The target is a YHS domain protein from Alphaproteobacteria.

Target sequence: MTKKLLAAMAFAATTLALPASAADTLGIAFAGYDPVTYSQGAPAQGKAKHYHLWNGTLWYFSSEENRDTFVADPAAYAPQFDAYCAWAASQGYKRPGDPNVTQIVDGKLYTFVHEGARKKWQENIEKHITDGEANWELIEPF

Starting binder, a nanobody numbered sequentially along its chain: DVQLVESGGGLVQPGGSLRLSCAASESIPSINAMAWYRQGPGEQRELVAVIISGRPPKYADSVKGRFTISRDNAKNMVYLLMSNLRPEDTAVYYCNRGRGSPWGQGTQVTVSS

Co-folded model of the target and the binder:
């Protein structure tokens, strides 16, 4: 069943909670944290019942309002570098970011594997953003 | 933005070698990642090789073992050494630093007997 149920549930409706098997197949972006809450100053886990499929993965939100906010402009809220560590991206490799170690710069959300990485990144923010953006599509190109 | 100029293309026999060059307008240490792409007749542009400072180079499966990307920071150059060339390597070759950089004119490589 799981593939049939997953496929049916994945294509059925955006307003209903998906079963856990669908989440395993599609993946959950940003460890399930609601990216909109970061611009609100109160980072929080999202709920499966408030979800949106975007960029090939599931995004969870703490409220329907936040989901609708994200849907209107996902790029404005999604963490940079697909929620990978911005320091690692600037150095040419990928490490998953920790949703509890973040920084907003010019309205863009960056995450880091740990505090040490954030501190290194902060030593020259403009350069590390530029390098990470240039590197990003080339880190795992094949 | 960095301006990149490709050179070193030409007509070569199957099994032959060429070295492509990419001249950068800025110091390469300030450019973390560089890549070579190619576009064959009627094809989409495809990534061939990547070099990122401090990381091993990476290659498309179709060129692995035959092509070598390298950089010379003192000369502000990136190279693609192509060996054992095949007719399917025929393409316009471009270098680029990644996201947001404009494409240059490229350099034509033609592998034909």
């Amino acid at each position: 069943m799981t593939k049939k149920l997953l496929a049916a549930m994945a294509f059925a409706a955006t307003t209903l909670a998906l079963p856990a098997s669908a989440a395993d197949t599609l993946g959950i972006a940003f460890a399930g944290y609601d990216p909109v809450t970061y611009s609100q100053g109160a980072p929080a886990q999202g709920k499966a019942k408030h979800y949106h499929l975007w960029n090939g993965t599931l995004w969870y939100f703490s409220s329907e309002e936040n989901r609708d906010t994200f849907v209107a402009d996902p790029a404005a809220y999604a963490p940079q570098f697909d929620a990978y560590c911005a320091w690692a991206a600037s150095q040419g490799y990928k490490r998953p970011g920790d949703p509890n170690v973040t920084q907003i710069v010019d309205g863009k959300l960056y995450t880091f594997v740990h505090e040490g990485a954030r501190k290194k990144w902060q030593e020259n923010i403009e350069k590390h953003i530029t390098d990470g953006e240039a590197n990003w599509e080339l880190i795992e190109p094949f | 933005d960095v301006q990149l100029v490709e050179s070193g293309g030409g007509l070569v026999q199957p099994g032959g070698s060429l070295r492509l060059s990419c001249a950068a307008s800025e110091s390469i240490p300030s450019i973390n990642a560089m890549a070579w792409y190619r576009q064959g007749p009627g094809e989409q542009r495809e990534l061939v090789a990547v070099i990122i400072s401090g990381r091993p180079p990476k290659y498309a499966d179709s060129v692995k073992g035959r092509f070598t990307i390298s950089r010379d920071n003192a000369k502000n150059m990136v190279y693609l050494l192509m060996s054992n060339l095949r007719p399917e390597d025929t393409a316009v070759y471009y270098c680029n630093r990644g996201r947001g950089s404009p494409w240059g004119q490229g350099t034509q490589v033609t592998v034909s007997s």

All structures and binding effects described here are computer predictions, and none has been measured.

What happens when the binder's arginine 55 is mutated to isoleucine? The candidate is far inferior by the score, so the starting design remains the reference. Arg55, in CDR2, lies against the target's Tyr93, whereas the isoleucine version cannot be placed reliably. A long, positively charged side chain may suit this aromatic neighbour better than a short, branched one.

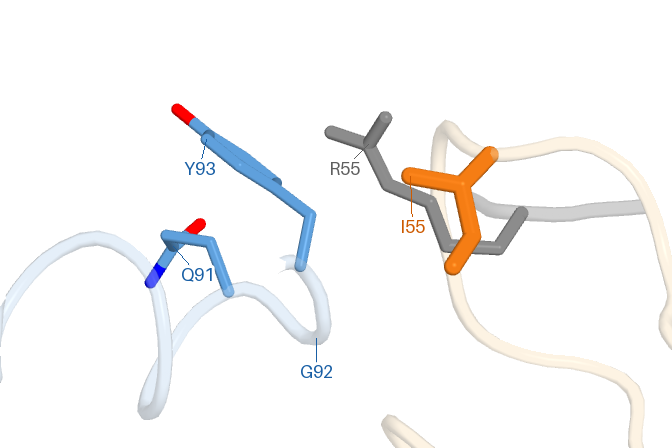
Arginine 55 to isoleucine, with the old side chain gray, the new one orange, and the target's Gln91, Gly92 and Tyr93 blue. The close-ups each come from a single predicted structure, whose polar contacts are dashed; the discussion ignores those that don't recur across predictions.

How does the binder fare with alanine 33 to leucine and isoleucine 52 to valine? By the score, it is far inferior. In the reference, Ala33 of CDR1 grazes the target's Asn135 and Leu138, while Ile52 of CDR2 rests on the target's Gly92 and Ile139. The candidate has no dependable binding mode. Leucine may crowd the target helix, or valine may leave a gap, but the two effects cannot be separated.

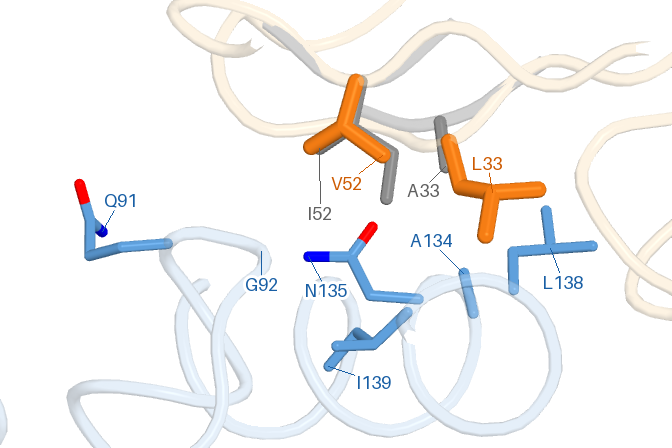
Alanine 33 to leucine and isoleucine 52 to valine, overlaid on the reference pose near the target's Gly92, Asn135, Leu138 and Ile139.

What about arginine 55 to methionine with tyrosine 59 to arginine? This CDR2 pair is inferior by the score. It replaces the binder's partner for target Tyr93 and a tyrosine that only brushes target Phe142, and the resulting pose is uncertain. Methionine keeps much of arginine's reach without its charge or hydrogen-bond donors, though either mutation could be responsible.

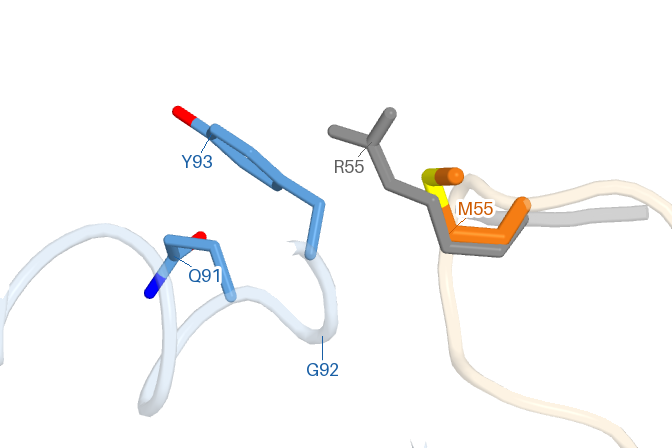
Arginine 55 to methionine beside the target's Gln91, Gly92 and Tyr93.

What follows from isoleucine 52 to methionine plus arginine 55 to tryptophan? The result is far inferior by the score, and the starting design is still the reference. The original residues cover the target's Gly92, Tyr93 and Ile139, but no convincing complex emerges with their replacements. Arg55 may supply something that hydrophobic bulk cannot, although the second mutation clouds that reading.

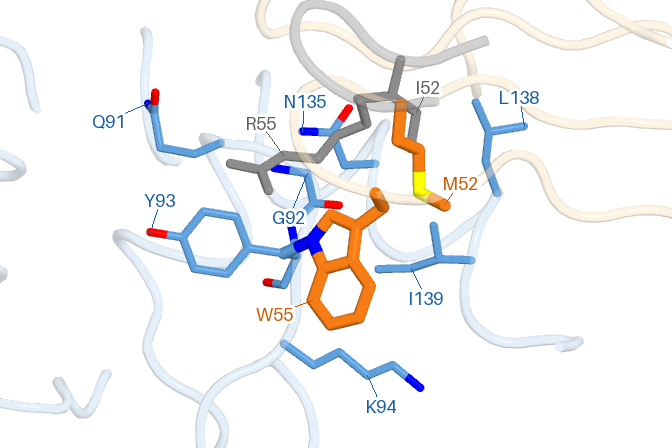
Isoleucine 52 to methionine and arginine 55 to tryptophan near the target's Gly92, Tyr93, Leu138 and Ile139.

What does isoleucine 31 to threonine do in CDR1? It makes the candidate superior by the score, and Thr31 is carried into the new reference. Ile31 has no consistent partner, whereas Thr31 settles against the target's Gln91 and hydrogen-bonds through its backbone to the target's Asn135. The binder's Arg55 also gains a hydrogen bond to the backbone of target Gly92. A smaller, polar residue probably lets the loop sit closer to this polar surface.

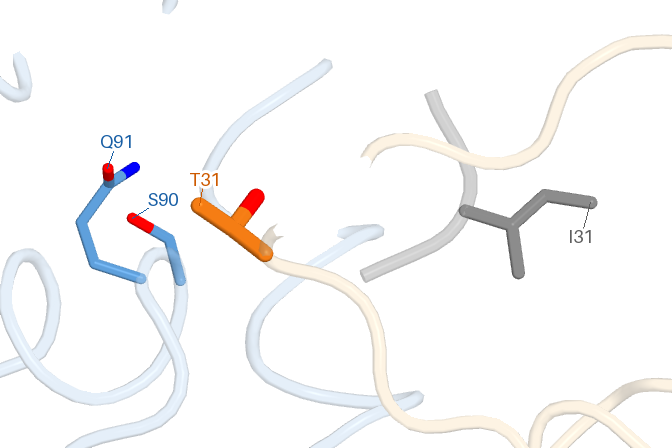
Isoleucine 31 to threonine near the target's Ser90 and Gln91, with the earlier binder overlaid on the new pose.

How does asparagine 32 to glutamine compare with this reference? It is far inferior by the score. In CDR1, Asn32 sits against the target's Asp131 and hydrogen-bonds to it, while the longer glutamine bonds to the target's Asn135 instead. Other contacts shift too: binder Arg99 gains a salt bridge to target Glu133, but binder Arg55 loses its bond to target Gly92, and packing around the target's Leu138 and Pro141 changes. In this setting, the added length seems to nudge the whole binder.

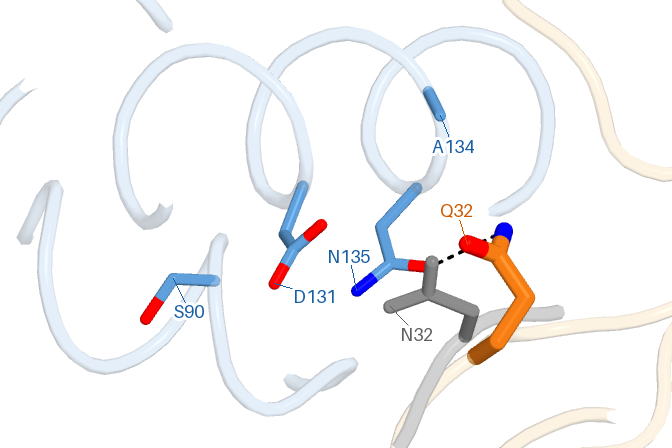
Asparagine 32 to glutamine beside the target's Asp131, Ala134 and Asn135.

What if serine 30 to glycine accompanies asparagine 32 to glutamine? The pair is also far inferior by the score. Binder position 30 has no lasting contact with either residue. Gln32 merely skims the target's Ala134 and Asn135, the bond to target Asp131 is gone, and the binder's Leu47 and Val50 both leave target Pro141. Any flexibility that glycine adds to CDR1 appears not to compensate.

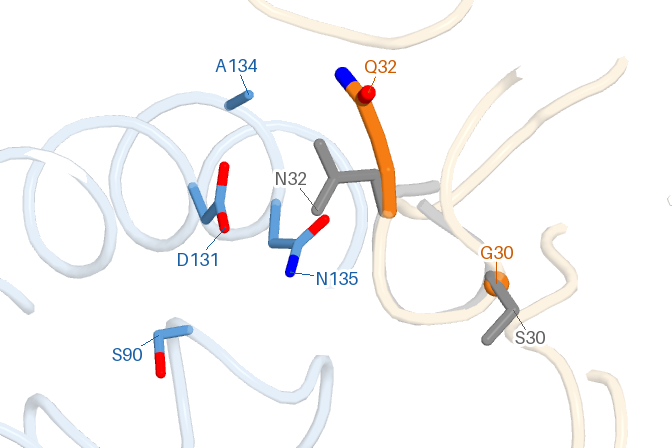
Serine 30 to glycine and asparagine 32 to glutamine, with the target's Ser90, Asp131, Ala134 and Asn135.

What is the effect of glycine 98 to serine in CDR3? By the score, this candidate is far inferior. Gly98 lightly touches the target's Ala134 and Leu138. Serine presses more closely on Ala134, but binder Arg97 loses its salt bridge to target Asp131, and the binder's Arg55 and Lys58 lose contacts with the target's Gly92 and Pro141. Even a small side chain here may lever the binder out of position.

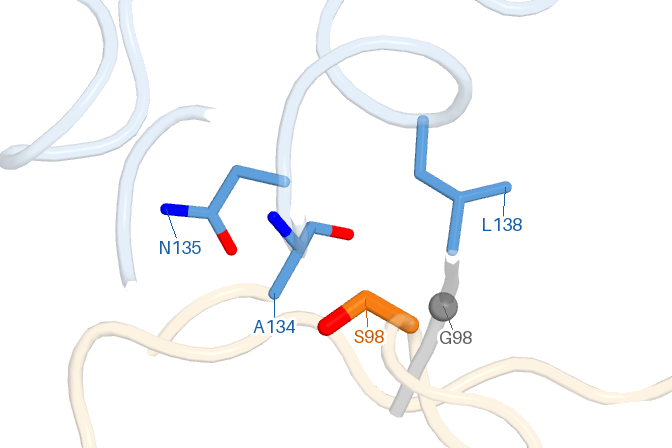
Glycine 98 to serine facing the target's Ala134, Asn135 and Leu138.

Where do alanine 35 to phenylalanine and arginine 99 to lysine leave the binder? They leave it far inferior by the score. Ala35 of CDR1 already meets the target's Leu138, while Arg99 of CDR3 only just reaches the target's Glu133 and Ala134. The candidate's placement is unreliable. A phenyl ring may not fit where a methyl group does, but its effect is not isolated.

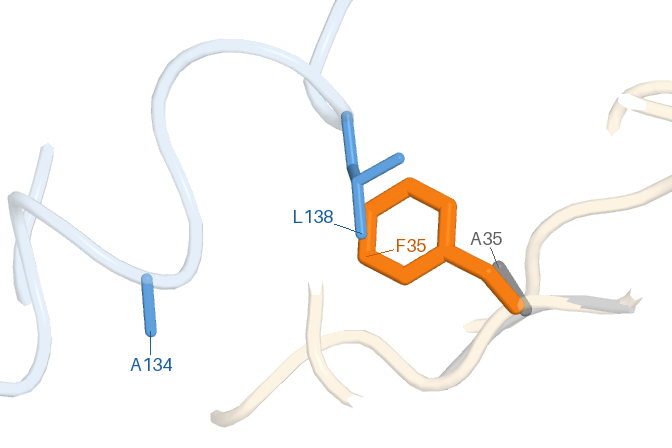
Alanine 35 to phenylalanine, overlaid on the reference pose beside the target's Ala134 and Leu138.

What comes of threonine 31 to isoleucine together with tyrosine 59 to tryptophan? The candidate is inferior by the score, so Thr31 stays. Restoring isoleucine removes this position's contacts with the target's Gln91 and Asn135, and the binder's Ala33 and Arg55 lose hydrogen bonds, although its Asn32 and Ile52 gain contacts. Trp59, like tyrosine, hardly meets target Phe142, which makes the reversion the likelier cause.

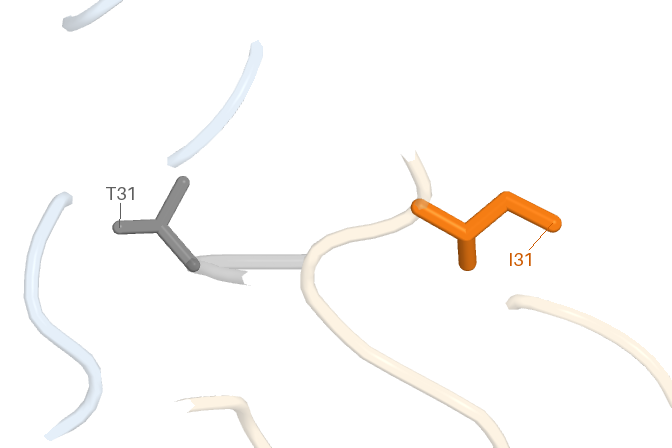
Threonine 31 to isoleucine, with the earlier binder overlaid on the new pose.

How do alanine 33 to glutamate and tyrosine 59 to lysine perform? Together they are far inferior by the score. In the reference, Ala33 lies on the target's Leu138 and its backbone bonds to the target's Asn135, while Tyr59 is peripheral. No trustworthy pose shows the new contacts, but a carboxylate could be costly beside a hydrophobic leucine on an acidic helix.

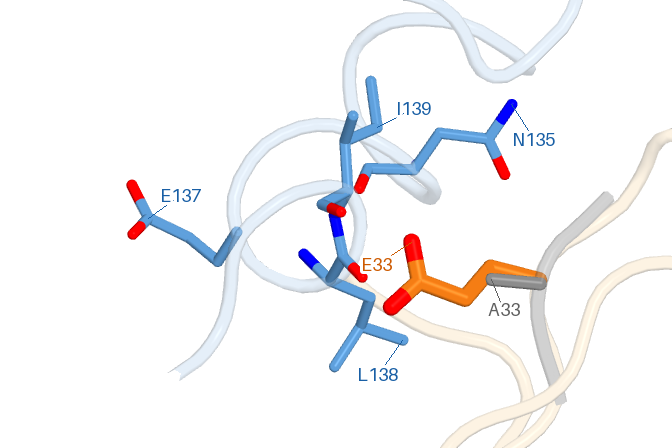
Alanine 33 to glutamate, overlaid on the reference pose near the target's Asn135, Glu137 and Leu138.

What happens with lysine 58 to serine in CDR2? The candidate is about level by the score, and the reference is kept. Lys58 hydrogen-bonds to the backbone of target Ile139 and runs along the target's Pro141 and Phe142. Serine keeps only the Phe142 contact, and binder Val50 also leaves Pro141. The lost contacts apparently add little overall, perhaps because a flexible lysine pays a price for being held still.

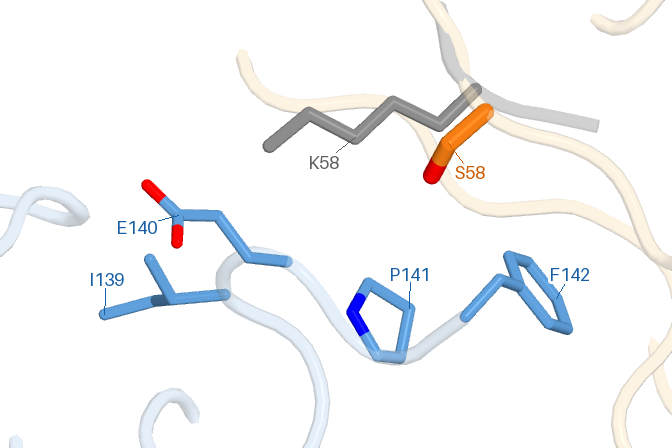
Lysine 58 to serine beside the target's Ile139, Pro141 and Phe142.

What about alanine 33 to serine combined with glycine 98 to phenylalanine? This combination is far inferior by the score. Both original binder residues face the target helix around Leu138, and the candidate finds no clear way to dock. Phenylalanine may be too bulky, and serine may be a poorer partner for leucine, but neither can be singled out.

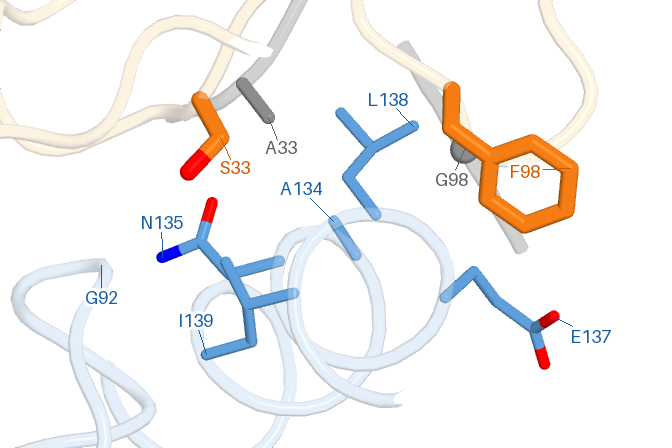
Alanine 33 to serine and glycine 98 to phenylalanine near the target's Ala134, Asn135, Glu137 and Leu138.

How does the binder respond to isoleucine 52 to tryptophan and serine 53 to aspartate? It is superior by the score, and both CDR2 mutations enter the reference. In the outgoing reference, Ile52 rests only on target Gly92. Trp52 spans the target's Gly92, Asn135, Leu138 and Ile139 and hydrogen-bonds to the Leu138 backbone, although binder Ala33 loses its bond to Asn135. Position 53 has no stable contact before or after. Tryptophan, with its broad ring and NH donor, is therefore the likelier contributor, though it is not tested alone.

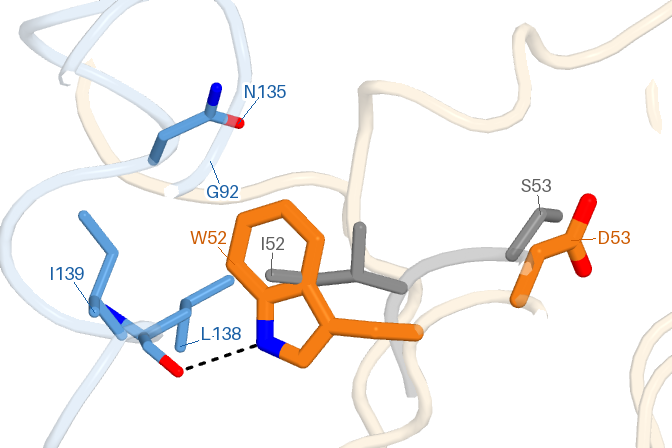
Isoleucine 52 to tryptophan and serine 53 to aspartate, with the target's Gly92, Asn135, Leu138 and Ile139.

What do asparagine 32 to glutamine and tyrosine 59 to serine do together? They give a candidate that is superior by the score and becomes the reference. With Trp52 and Asp53 present, Asn32 scarcely reaches the target's Asp131 and Asn135, whereas Gln32 hydrogen-bonds to Asp131. Ser59, like tyrosine, only grazes target Phe142. Binder Val50 gains contact with Phe142, while the binder's Leu47 leaves target Pro141 and its Lys58 loses the bond to target Ile139. Glutamine loses the Asp131 bond in earlier candidates and makes it here, so the preferred length may depend on the surrounding residues. Ser59 could also contribute.

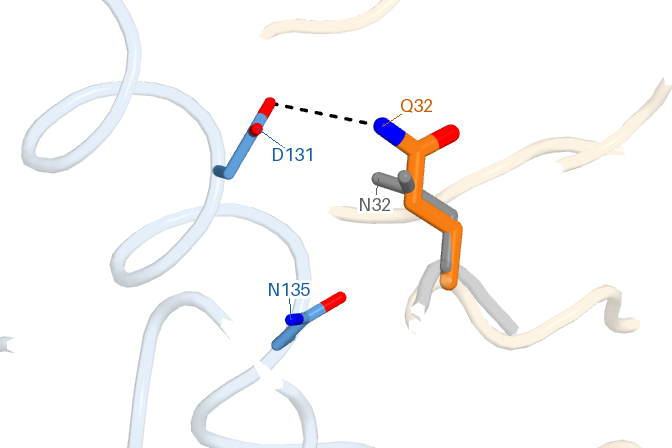
Asparagine 32 to glutamine beside the target's Asp131 and Asn135.

What results from valine 50 to alanine with arginine 97 to lysine? The candidate is far inferior by the score, and neither mutation is kept. Val50 of CDR2 nestles against the target's Leu138, Pro141 and Phe142, while Arg97 of CDR3 has only glancing contact with the target's Ala134 and Leu138. The new complex is too uncertain to interpret. Alanine may hollow out the hydrophobic patch, though lysine may share the blame.

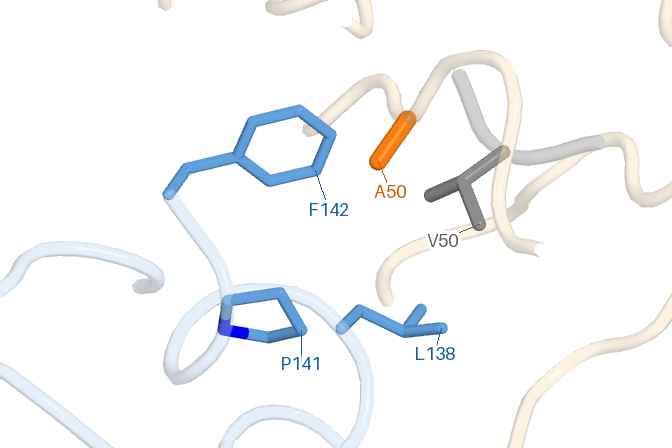
Valine 50 to alanine facing the target's Leu138, Pro141 and Phe142.

The best design overall carries Thr31, Gln32, Trp52, Asp53 and Ser59. It is far superior to the starting design by the score, and its interface is predicted with confidence.

Its sequence: DVQLVESGGGLVQPGGSLRLSCAASESIPSTQAMAWYRQGPGEQRELVAVIWDGRPPKSADSVKGRFTISRDNAKNMVYLLMSNLRPEDTAVYYCNRGRGSPWGQGTQVTVSS

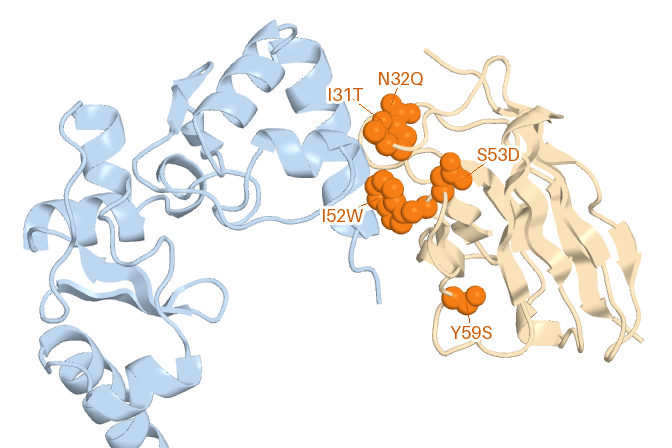
The whole final complex, with the target pale blue, the binder pale orange and the side chains that differ from the start as orange spheres.

The predictions favor a binder that covers the target's Leu138, Pro141 and Phe142 with a close-fitting hydrophobic surface, supplied here by Ala33, Ala35, Leu47, Val50 and Ala60. At binder position 52, they favor a broad aromatic residue that bridges the target's Gly92 loop and Leu138 helix while hydrogen-bonding to the backbone.

Around this core, they favor polar partners: a small Thr31 by the target's Gln91 and Asn135, an amide at position 32 of a length that meets target Asp131, and Arg55 bonding to the backbone of target Gly92. Binder Arg99 also forms a modelled salt bridge with target Glu137, although its value is not tested alone, and position 58 tolerates serine.

The predictions argue against a hydrophobic replacement for Arg55 and against adding a side chain at Gly98. With less certainty, because those mutations come in pairs, they also argue against shrinking Val50 or replacing Ala33 or Ala35 with something larger.